Interviewer: What surface does the binder cover?

Designer: It covers a patch of strands and adjoining loops on a bacterial repeat domain-containing protein from Albitalea terrae. The binder is a nanobody. All structures and binding effects here are computed rather than measured.

Interviewer: The target sequence is: MAASCGGGGSDAGSPPFGTAGSGGLSPTKPTTPTSGTQALTVTVIGSGSVISSPAGVNCTSVCTTSFSRGTLVQLTATPGTGVTFSGWTGDCTGQSCSVSMTTDHKVVATFQ

The starting nanobody is: EVQLVESGGGLVQAGGSLRLSCVASGIFSGFIFAAWYRQPPGNERDWVATIRGDRIGYADSVKGRFTVSRDNAKNTLYLQMNSLEPEDTATYYCWDVTDMIWGQGTLVTVSS

A model of the two together, with the target as the first chain:
Amino acid sequence: MAASCGGGGSDAGSPPFGTAGSGGLSPTKPTTPTSGTQALTVTVIGSGSVISSPAGVNCTSVCTTSFSRGTLVQLTATPGTGVTFSGWTGDCTGQSCSVSMTTDHKVVATFQ
Amino acid sequence: EVQLVESGGGLVQAGGSLRLSCVASGIFSGFIFAAWYRQPPGNERDWVATIRGDRIGYADSVKGRFTVSRDNAKNTLYLQMNSLEPEDTATYYCWDVTDMIWGQGTLVTVSS
Repeated sequence: MAASCGGGGSDAGSPPFGTAGSGGLSPTKPTTPTSGTQALTVTVIGSGSVISSPAGVNCTSVCTTSFSRGTLVQLTATPGTGVTFSGWTGDCTGQSCSVSMTTDHKVVATFQ
Repeated sequence: EVQLVESGGGLVQAGGSLRLSCVASGIFSGFIFAAWYRQPPGNERDWVATIRGDRIGYADSVKGRFTVSRDNAKNTLYLQMNSLEPEDTATYYCWDVTDMIWGQGTLVTVSS
């Protein structure tokens, strides 16, 4: 189990620092409902898409995704060609949407 | 408490027309923000048309052929479908966006 050995300090003659082995790869989020997960339903009206952080939502129509209870999910709406994002409704409002998955949530992204 | 029931689906030849109805029962304040979706066999549910107040939007694939309307005295949302093509074959769902309520769906089959 060799972690990659990176450089230490930046001076000539200093050893380089290694970057931690957590290089941005997260475990795959579970997609199967379990006890202690909550469902997020995203519905898209019009031509556009919604993605989430953490990953799990990549939606152009009607999508339901489970997240671990307590996860803070941030949703980003991207309009299709020739339309604009009209906003969120449901458990979000306005032009931005973040939901805490302490319960099930339903949000609607409208593109016009 | 509020239920939506779609009707008017069936088998129709290409070039034909159908009118779908979606009737709300129970305590209902009318179709203010509502939509039609469709789910082709083996595919995801896709947006078809939306009515929000006085604004009406259509997916590009149905624009000019489908018309959404409502009669709030009868708690009914309509989808008039003209010039039907085999690609319009799907289960059609009405959706009351305001109350986050889906109907059960009505099947439309367009034969060539």

How do they meet?

Designer: Numbering runs sequentially along each chain, not by an antibody scheme. Binder Phe33, Trp47, Thr50, Trp95 and Val97 gather around target Ile45, while part of the nanobody's framework reaches target Ser61 and Val62.

Interviewer: The first candidate combines Phe33Leu in CDR1 with Thr50Ile and Arg52Trp in CDR2. What happens?

Designer: Phe33 and Thr50 rest on target Ile45, and Arg52 grazes target Thr89 and Thr110. Computed binding goes down sharply against the baseline, meaning the best design so far. No reliable pose emerges, so contacts cannot explain the loss.

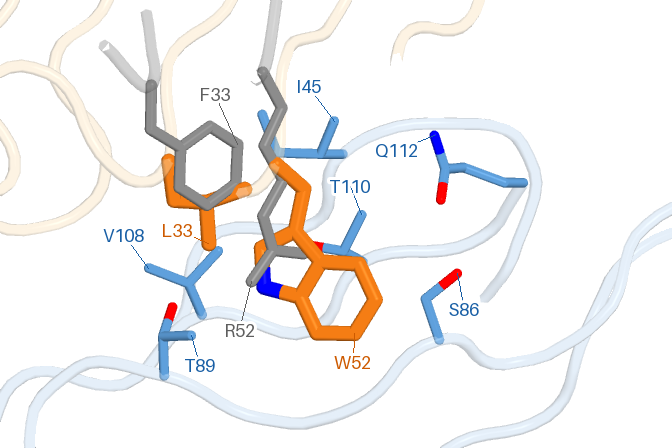
Arg52Trp and Phe33Leu near target Ile45, Thr89 and Thr110, with old side chains gray, new ones orange and target residues blue. Throughout, dashed lines are the polar contacts of just the one model drawn; a bond that most other predictions lack is treated as absent in the text.

Interviewer: What about Phe33Leu with Thr50Val?

Designer: Both original residues touch target Ile45. This candidate is predicted to bind much more weakly, with no dependable pose. Leucine may cover less surface than the ring, but valine could also be responsible.

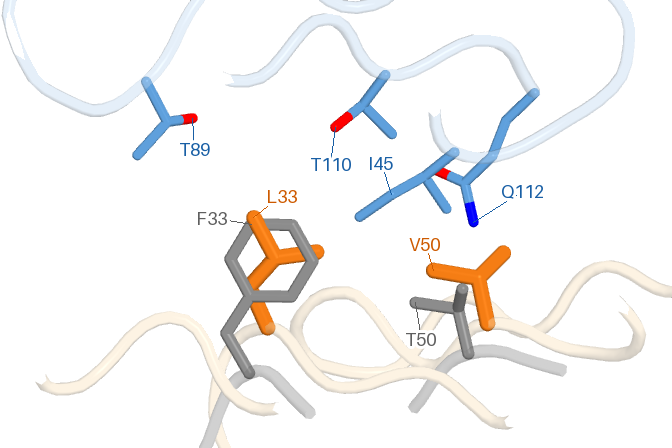
Phe33Leu and Thr50Val beside target Ile45 and Thr110.

Interviewer: And Phe33Trp, Arg55Ser and Met100Lys?

Designer: Phe33 meets target Ile45, Arg55 in CDR2 hydrogen-bonds to target Gln112, and Met100 in CDR3 lies against target Val108. Predicted affinity is far lower. The placement is uncertain, though tryptophan might crowd the site.

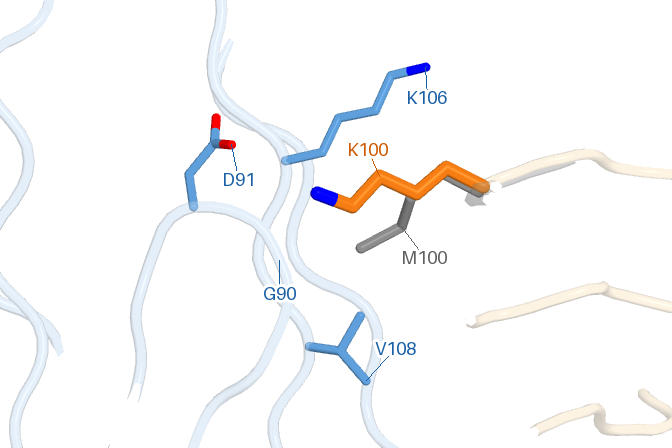
Met100Lys, overlaid on the baseline pose, near target Lys106 and Val108.

Interviewer: How do Phe33Leu, Arg52Lys and Trp95Glu fare?

Designer: Besides the Phe33 and Arg52 contacts, this involves Trp95 in CDR3, which spans target Thr43, Ile45 and Val108. The set is predicted to destabilize the complex greatly. No clear pose results, but a charge plausibly suits that largely nonpolar patch poorly.

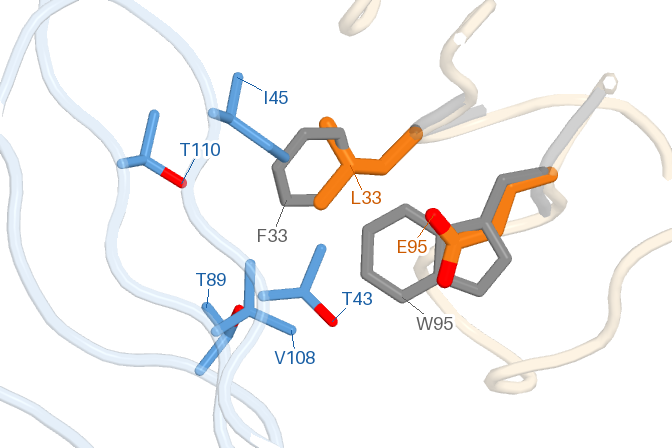
Trp95Glu and Phe33Leu, overlaid on the baseline pose, near target Thr43, Ile45 and Val108.

Interviewer: Suppose the replacements are Thr50Leu, Arg52Tyr and Trp95Lys.

Designer: Thr50 and Trp95 share target Ile45, while Arg52 only skims the surface. Computed binding drops steeply, leaving the pose unresolved. Burying lysine could be costly, although its effect is not isolated.

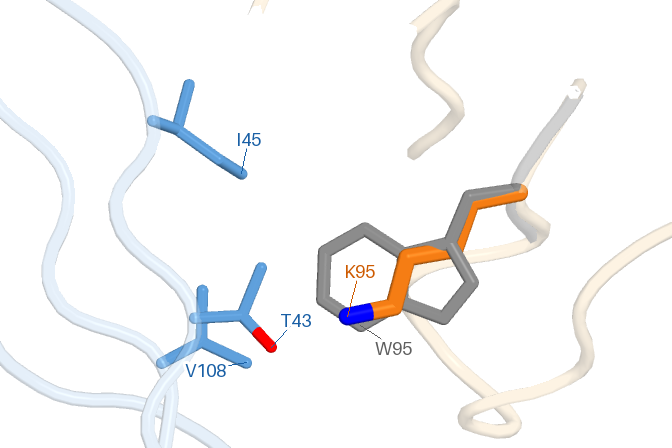
Trp95Lys, overlaid on the baseline pose, facing target Thr43, Ile45 and Val108.

Interviewer: What of Phe33Tyr, Thr50Trp and Arg55Asn?

Designer: The first two original residues contact target Ile45, and the third bonds to target Gln112. The combination is predicted to diminish binding severely. With no trustworthy pose, crowding by tryptophan is only a guess.

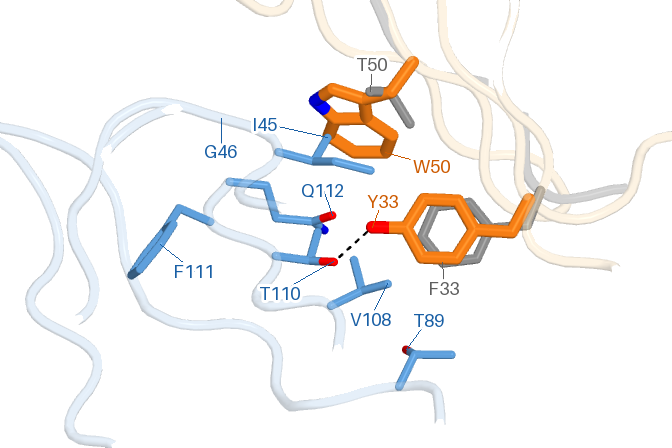
Phe33Tyr and Thr50Trp near target Ile45, Thr110 and Gln112.

Interviewer: And Arg52Gly, Arg55Leu and Val97Leu?

Designer: The arginines reach target Thr89, Thr110 and Gln112 between them, and Val97 in CDR3 sits against target Ile45 and Val108. Predicted affinity is much lower, so the starting design remains the baseline. The new contacts are too uncertain to say why.

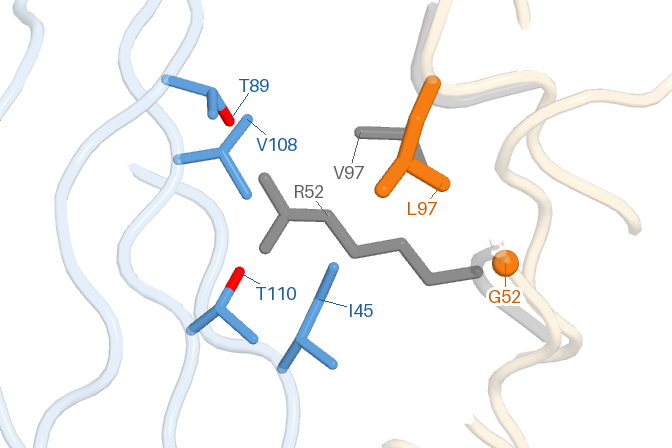
Val97Leu and Arg52Gly, overlaid on the baseline pose, near target Ile45, Thr89 and Val108.

Interviewer: What does Thr50His do alone?

Designer: Thr50 leans on target Ile45. The replacement is predicted to stabilize the complex and joins the baseline. Histidine keeps that contact and adds a hydrogen bond to target Gln112, so its compact, polar ring probably serves both neighbors. Meanwhile, binder Met100 shifts from target Val108 to Lys106.

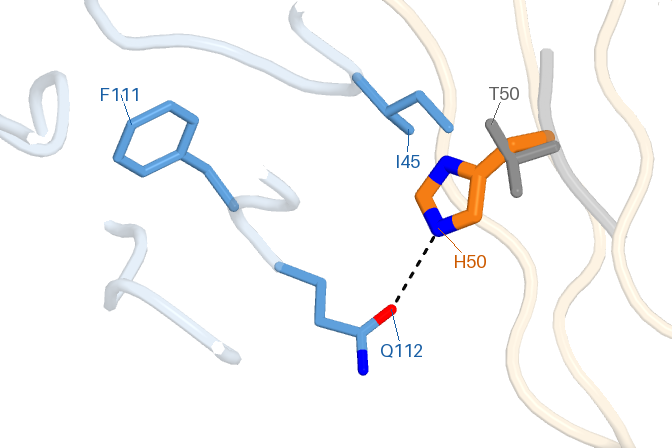
Thr50His with target Ile45, Phe111 and Gln112.

Interviewer: How about Gly57Phe with Met100Tyr?

Designer: Gly57 in CDR2 has no lasting contact, and Met100 touches target Lys106. Computed binding goes up, and both replacements carry forward. Phe57 lies against target Gln112 and Tyr100 stays on Lys106, though binder Arg45 loses its backbone hydrogen bond to target Ser61. The added ring at 57 may supply useful packing, but neither replacement is tested alone.

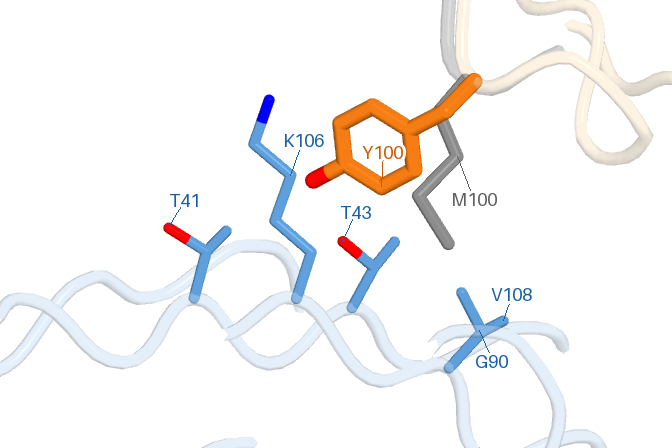
Met100Tyr near target Gly90, Lys106 and Val108.

Interviewer: What follows from Phe33Leu and His50Tyr?

Designer: Phe33 now covers target Ile45 and Thr110, while His50 bridges target Ile45 and Gln112. The pair is predicted to bind far more weakly, without a settled pose. Tyrosine may be too long to reproduce histidine's bond, and Phe33's ring is gone too.

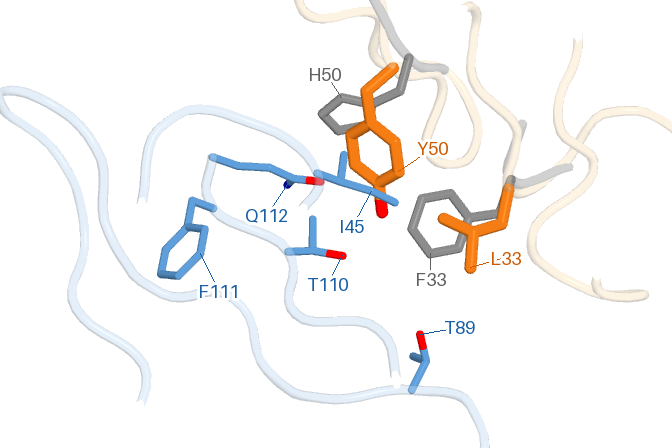
His50Tyr and Phe33Leu, overlaid on the baseline pose, near target Ile45, Thr110 and Gln112.

Interviewer: And Phe33Thr with Tyr100Glu?

Designer: Phe33 contacts target Ile45 and Thr110, and Tyr100 contacts target Lys106. Computed binding falls a long way. No convincing arrangement appears, perhaps because two packing rings vanish together.

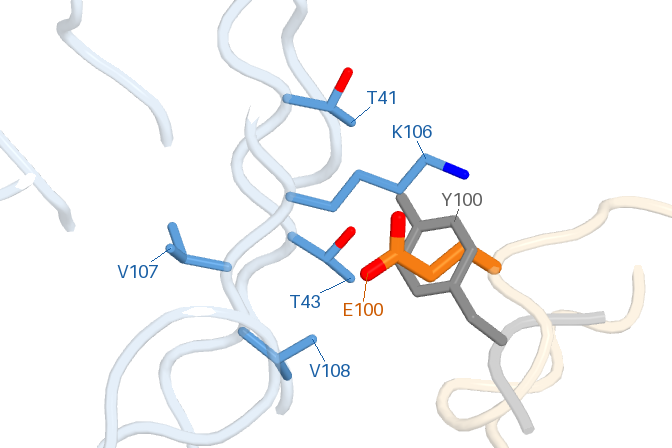
Tyr100Glu beside target Lys106 and Val108.

Interviewer: Consider Phe57Tyr, Val97Phe and Tyr100Arg.

Designer: The outgoing residues touch target Gln112, Ile45 and Lys106, respectively. These replacements are predicted to destabilize the complex strongly. The geometry is unclear, but bulk at 97 or a positive charge near the target's lysine could contribute.

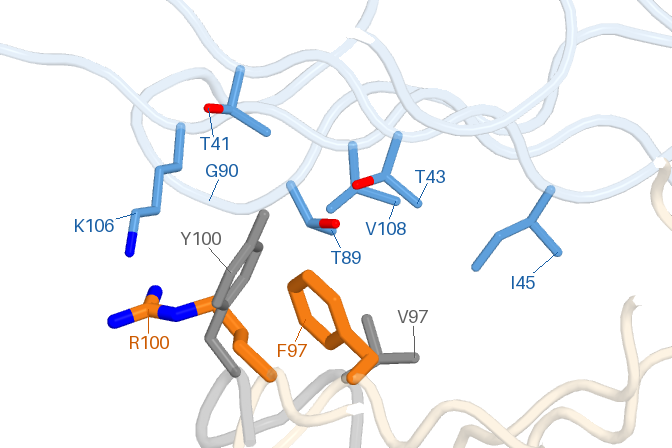
Tyr100Arg and Val97Phe near target Ile45, Lys106 and Val108.

Interviewer: What about His50Phe and Arg52Tyr?

Designer: His50 touches target Ile45 and bonds to Gln112, while Arg52 brushes target Ser86, Thr89, Thr110 and Gln112. Predicted affinity is far lower, and the pose is indeterminate. Phenylalanine cannot make histidine's hydrogen bond, which may be part of the cause.

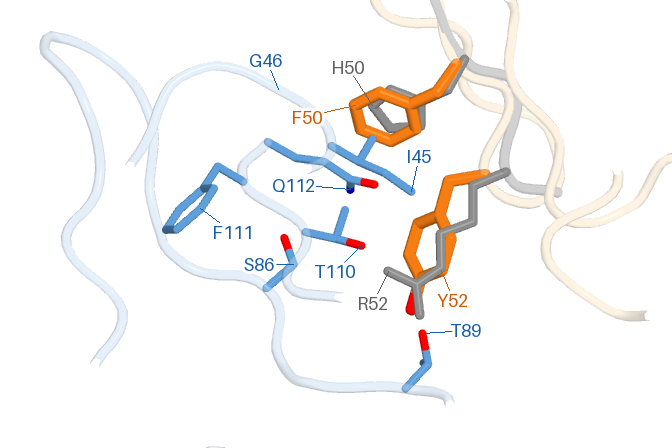
His50Phe and Arg52Tyr, overlaid on the baseline pose, near target Ile45, Thr89 and Gln112.

Interviewer: How do Arg55Thr and Trp95Ser compare?

Designer: Arg55 now hardly reaches target Gln112, whereas Trp95 covers target Thr43, Ile45 and Val108. The pair is predicted to diminish binding greatly. Neither new residue holds a contact, and the nanobody shifts: its Tyr37 trades target Val62 for Ile45, and its Glu44 loses a hydrogen bond to target Ser61. Serine is probably too small to fill the ring's place.

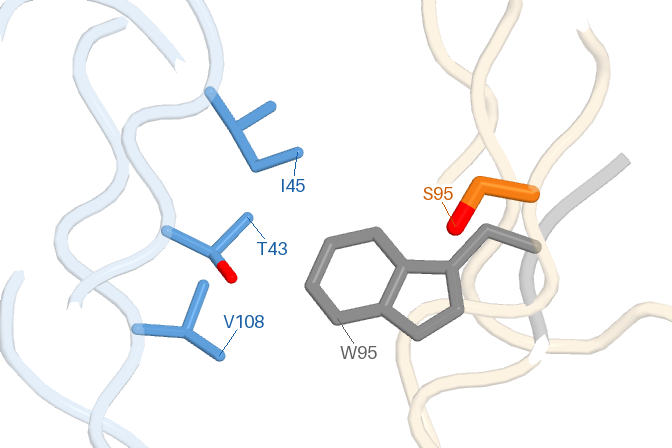
Trp95Ser facing target Thr43, Ile45 and Val108.

Interviewer: What happens with His50Leu and Tyr100Phe?

Designer: His50 sits against target Ile45 and hydrogen-bonds to target Gln112, while Tyr100 meets target Lys106. This candidate is predicted to bind much more weakly, and its placement is unreliable. Leucine has neither histidine's ring nor its hydrogen-bonding nitrogens, which may matter, though the lost hydroxyl at 100 could share the blame.

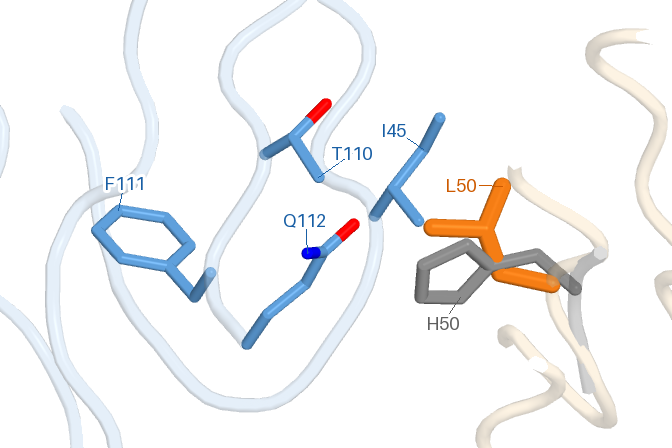
His50Leu, overlaid on the baseline pose, near target Ile45, Thr110 and Gln112.

Interviewer: And Phe33Tyr with Phe57Tyr?

Designer: Phe33 rests on target Ile45 and Thr110, and Phe57 on target Gln112. Computed binding goes down. The tyrosines keep that packing and add hydrogen bonds to Thr110 and Gln112, so the contacts don't explain it. Stripping water from the hydroxyls may cost more than the bonds return.

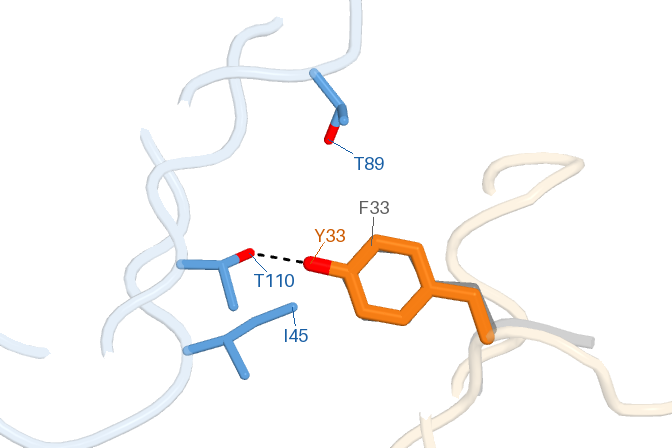
Phe33Tyr beside target Ile45, Thr89 and Thr110.

Interviewer: What if Phe57Tyr comes with Tyr100Glu?

Designer: Phe57 lies on target Gln112, and Tyr100 on target Lys106. Predicted affinity is lower, so the baseline stands. Tyr57 keeps its packing and adds a hydrogen bond to Gln112, and binder Arg45 regains its backbone bond to target Ser61. Glu100, however, only grazes target Gly90 and Lys106, despite the lysine's opposite charge. Lost packing there may outweigh the new bonds, although Tyr57 could also contribute to the decline.

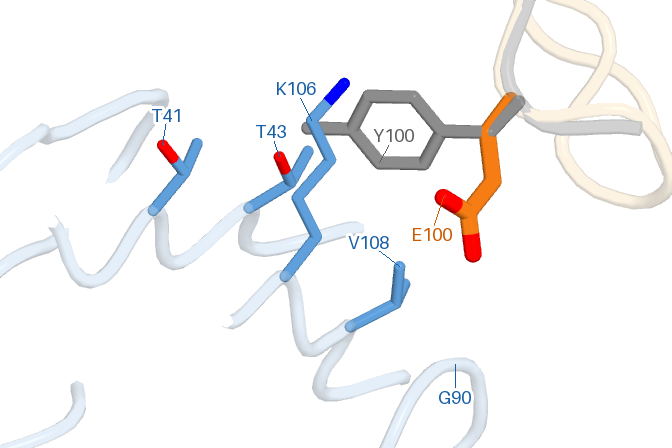
Tyr100Glu near target Gly90, Lys106 and Val108.

Interviewer: How do Trp95Tyr, Val97Ala and Tyr100Met fare?

Designer: Trp95 spans target Thr43, Ile45 and Val108, Val97 touches target Ile45, and Tyr100 meets target Lys106. The set is predicted to boost binding and becomes the baseline. Tyr95 keeps contact with Thr43 and Ile45, Ala97 only brushes Ile45, and the restored Met100 covers target Gly90, Lys106 and Val108. Binder Arg45 recovers its backbone bond to target Ser61, while binder Glu44 loses its own bond there. The smaller residues at 95 and 97 may leave room for flexible methionine to settle against the target, but no single replacement can take the credit.

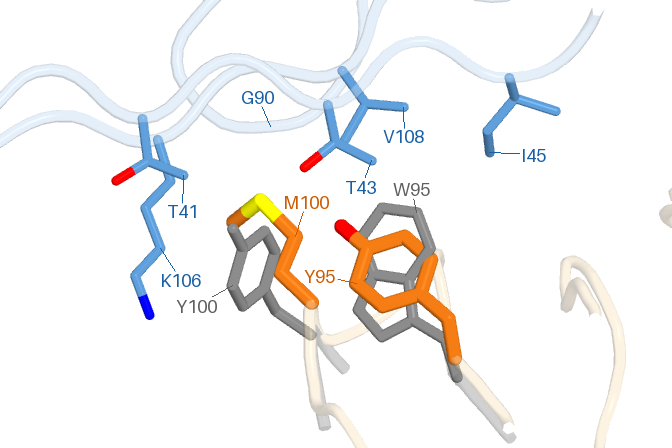
Tyr100Met and Trp95Tyr near target Thr43, Ile45, Gly90, Lys106 and Val108.

Interviewer: Which design comes out best overall?

Designer: That last candidate, whose predicted affinity is far higher than the starting design's and whose interface is modelled with confidence. It carries Thr50His, Gly57Phe, Trp95Tyr and Val97Ala, with position 100 back at methionine.

Its sequence is: EVQLVESGGGLVQAGGSLRLSCVASGIFSGFIFAAWYRQPPGNERDWVAHIRGDRIFYADSVKGRFTVSRDNAKNTLYLQMNSLEPEDTATYYCYDATDMIWGQGTLVTVSS

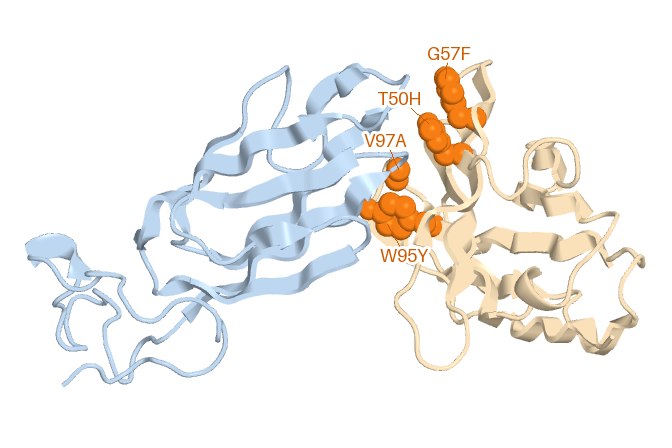
The whole final complex, with the target pale blue, the binder pale orange and the side chains that differ from the start as orange spheres.

Interviewer: So what does this target want from a binder?

Designer: The predictions favor a cluster of rings around target Ile45, supplied by binder Phe33, Trp47, His50 and Tyr95. Histidine at 50 has the clearest support, since its gain appears with no other replacement, and it both covers Ile45 and hydrogen-bonds to target Gln112. The favored combinations also have phenylalanine at 57 against Gln112, a small side chain at 97, and an uncharged one at 100 that can lie along target Lys106. In the framework, Tyr37 and Trp102 cover target Val62, with hydrogen bonds from Tyr37 to the backbone of target Val44 and from the backbone of Arg45 to target Ser61.

The predictions disfavor candidates that replace Phe33, put a purely nonpolar or oversized residue at 50, trade the ring at 95 for a charged or tiny side chain, enlarge 97, or place a charge at 100. Those warnings come from combined replacements, so each is tentative. Extra hydrogen bonds are no guarantee either: tyrosines at 33 and 57 can make them, yet computed binding is higher with phenylalanine at both.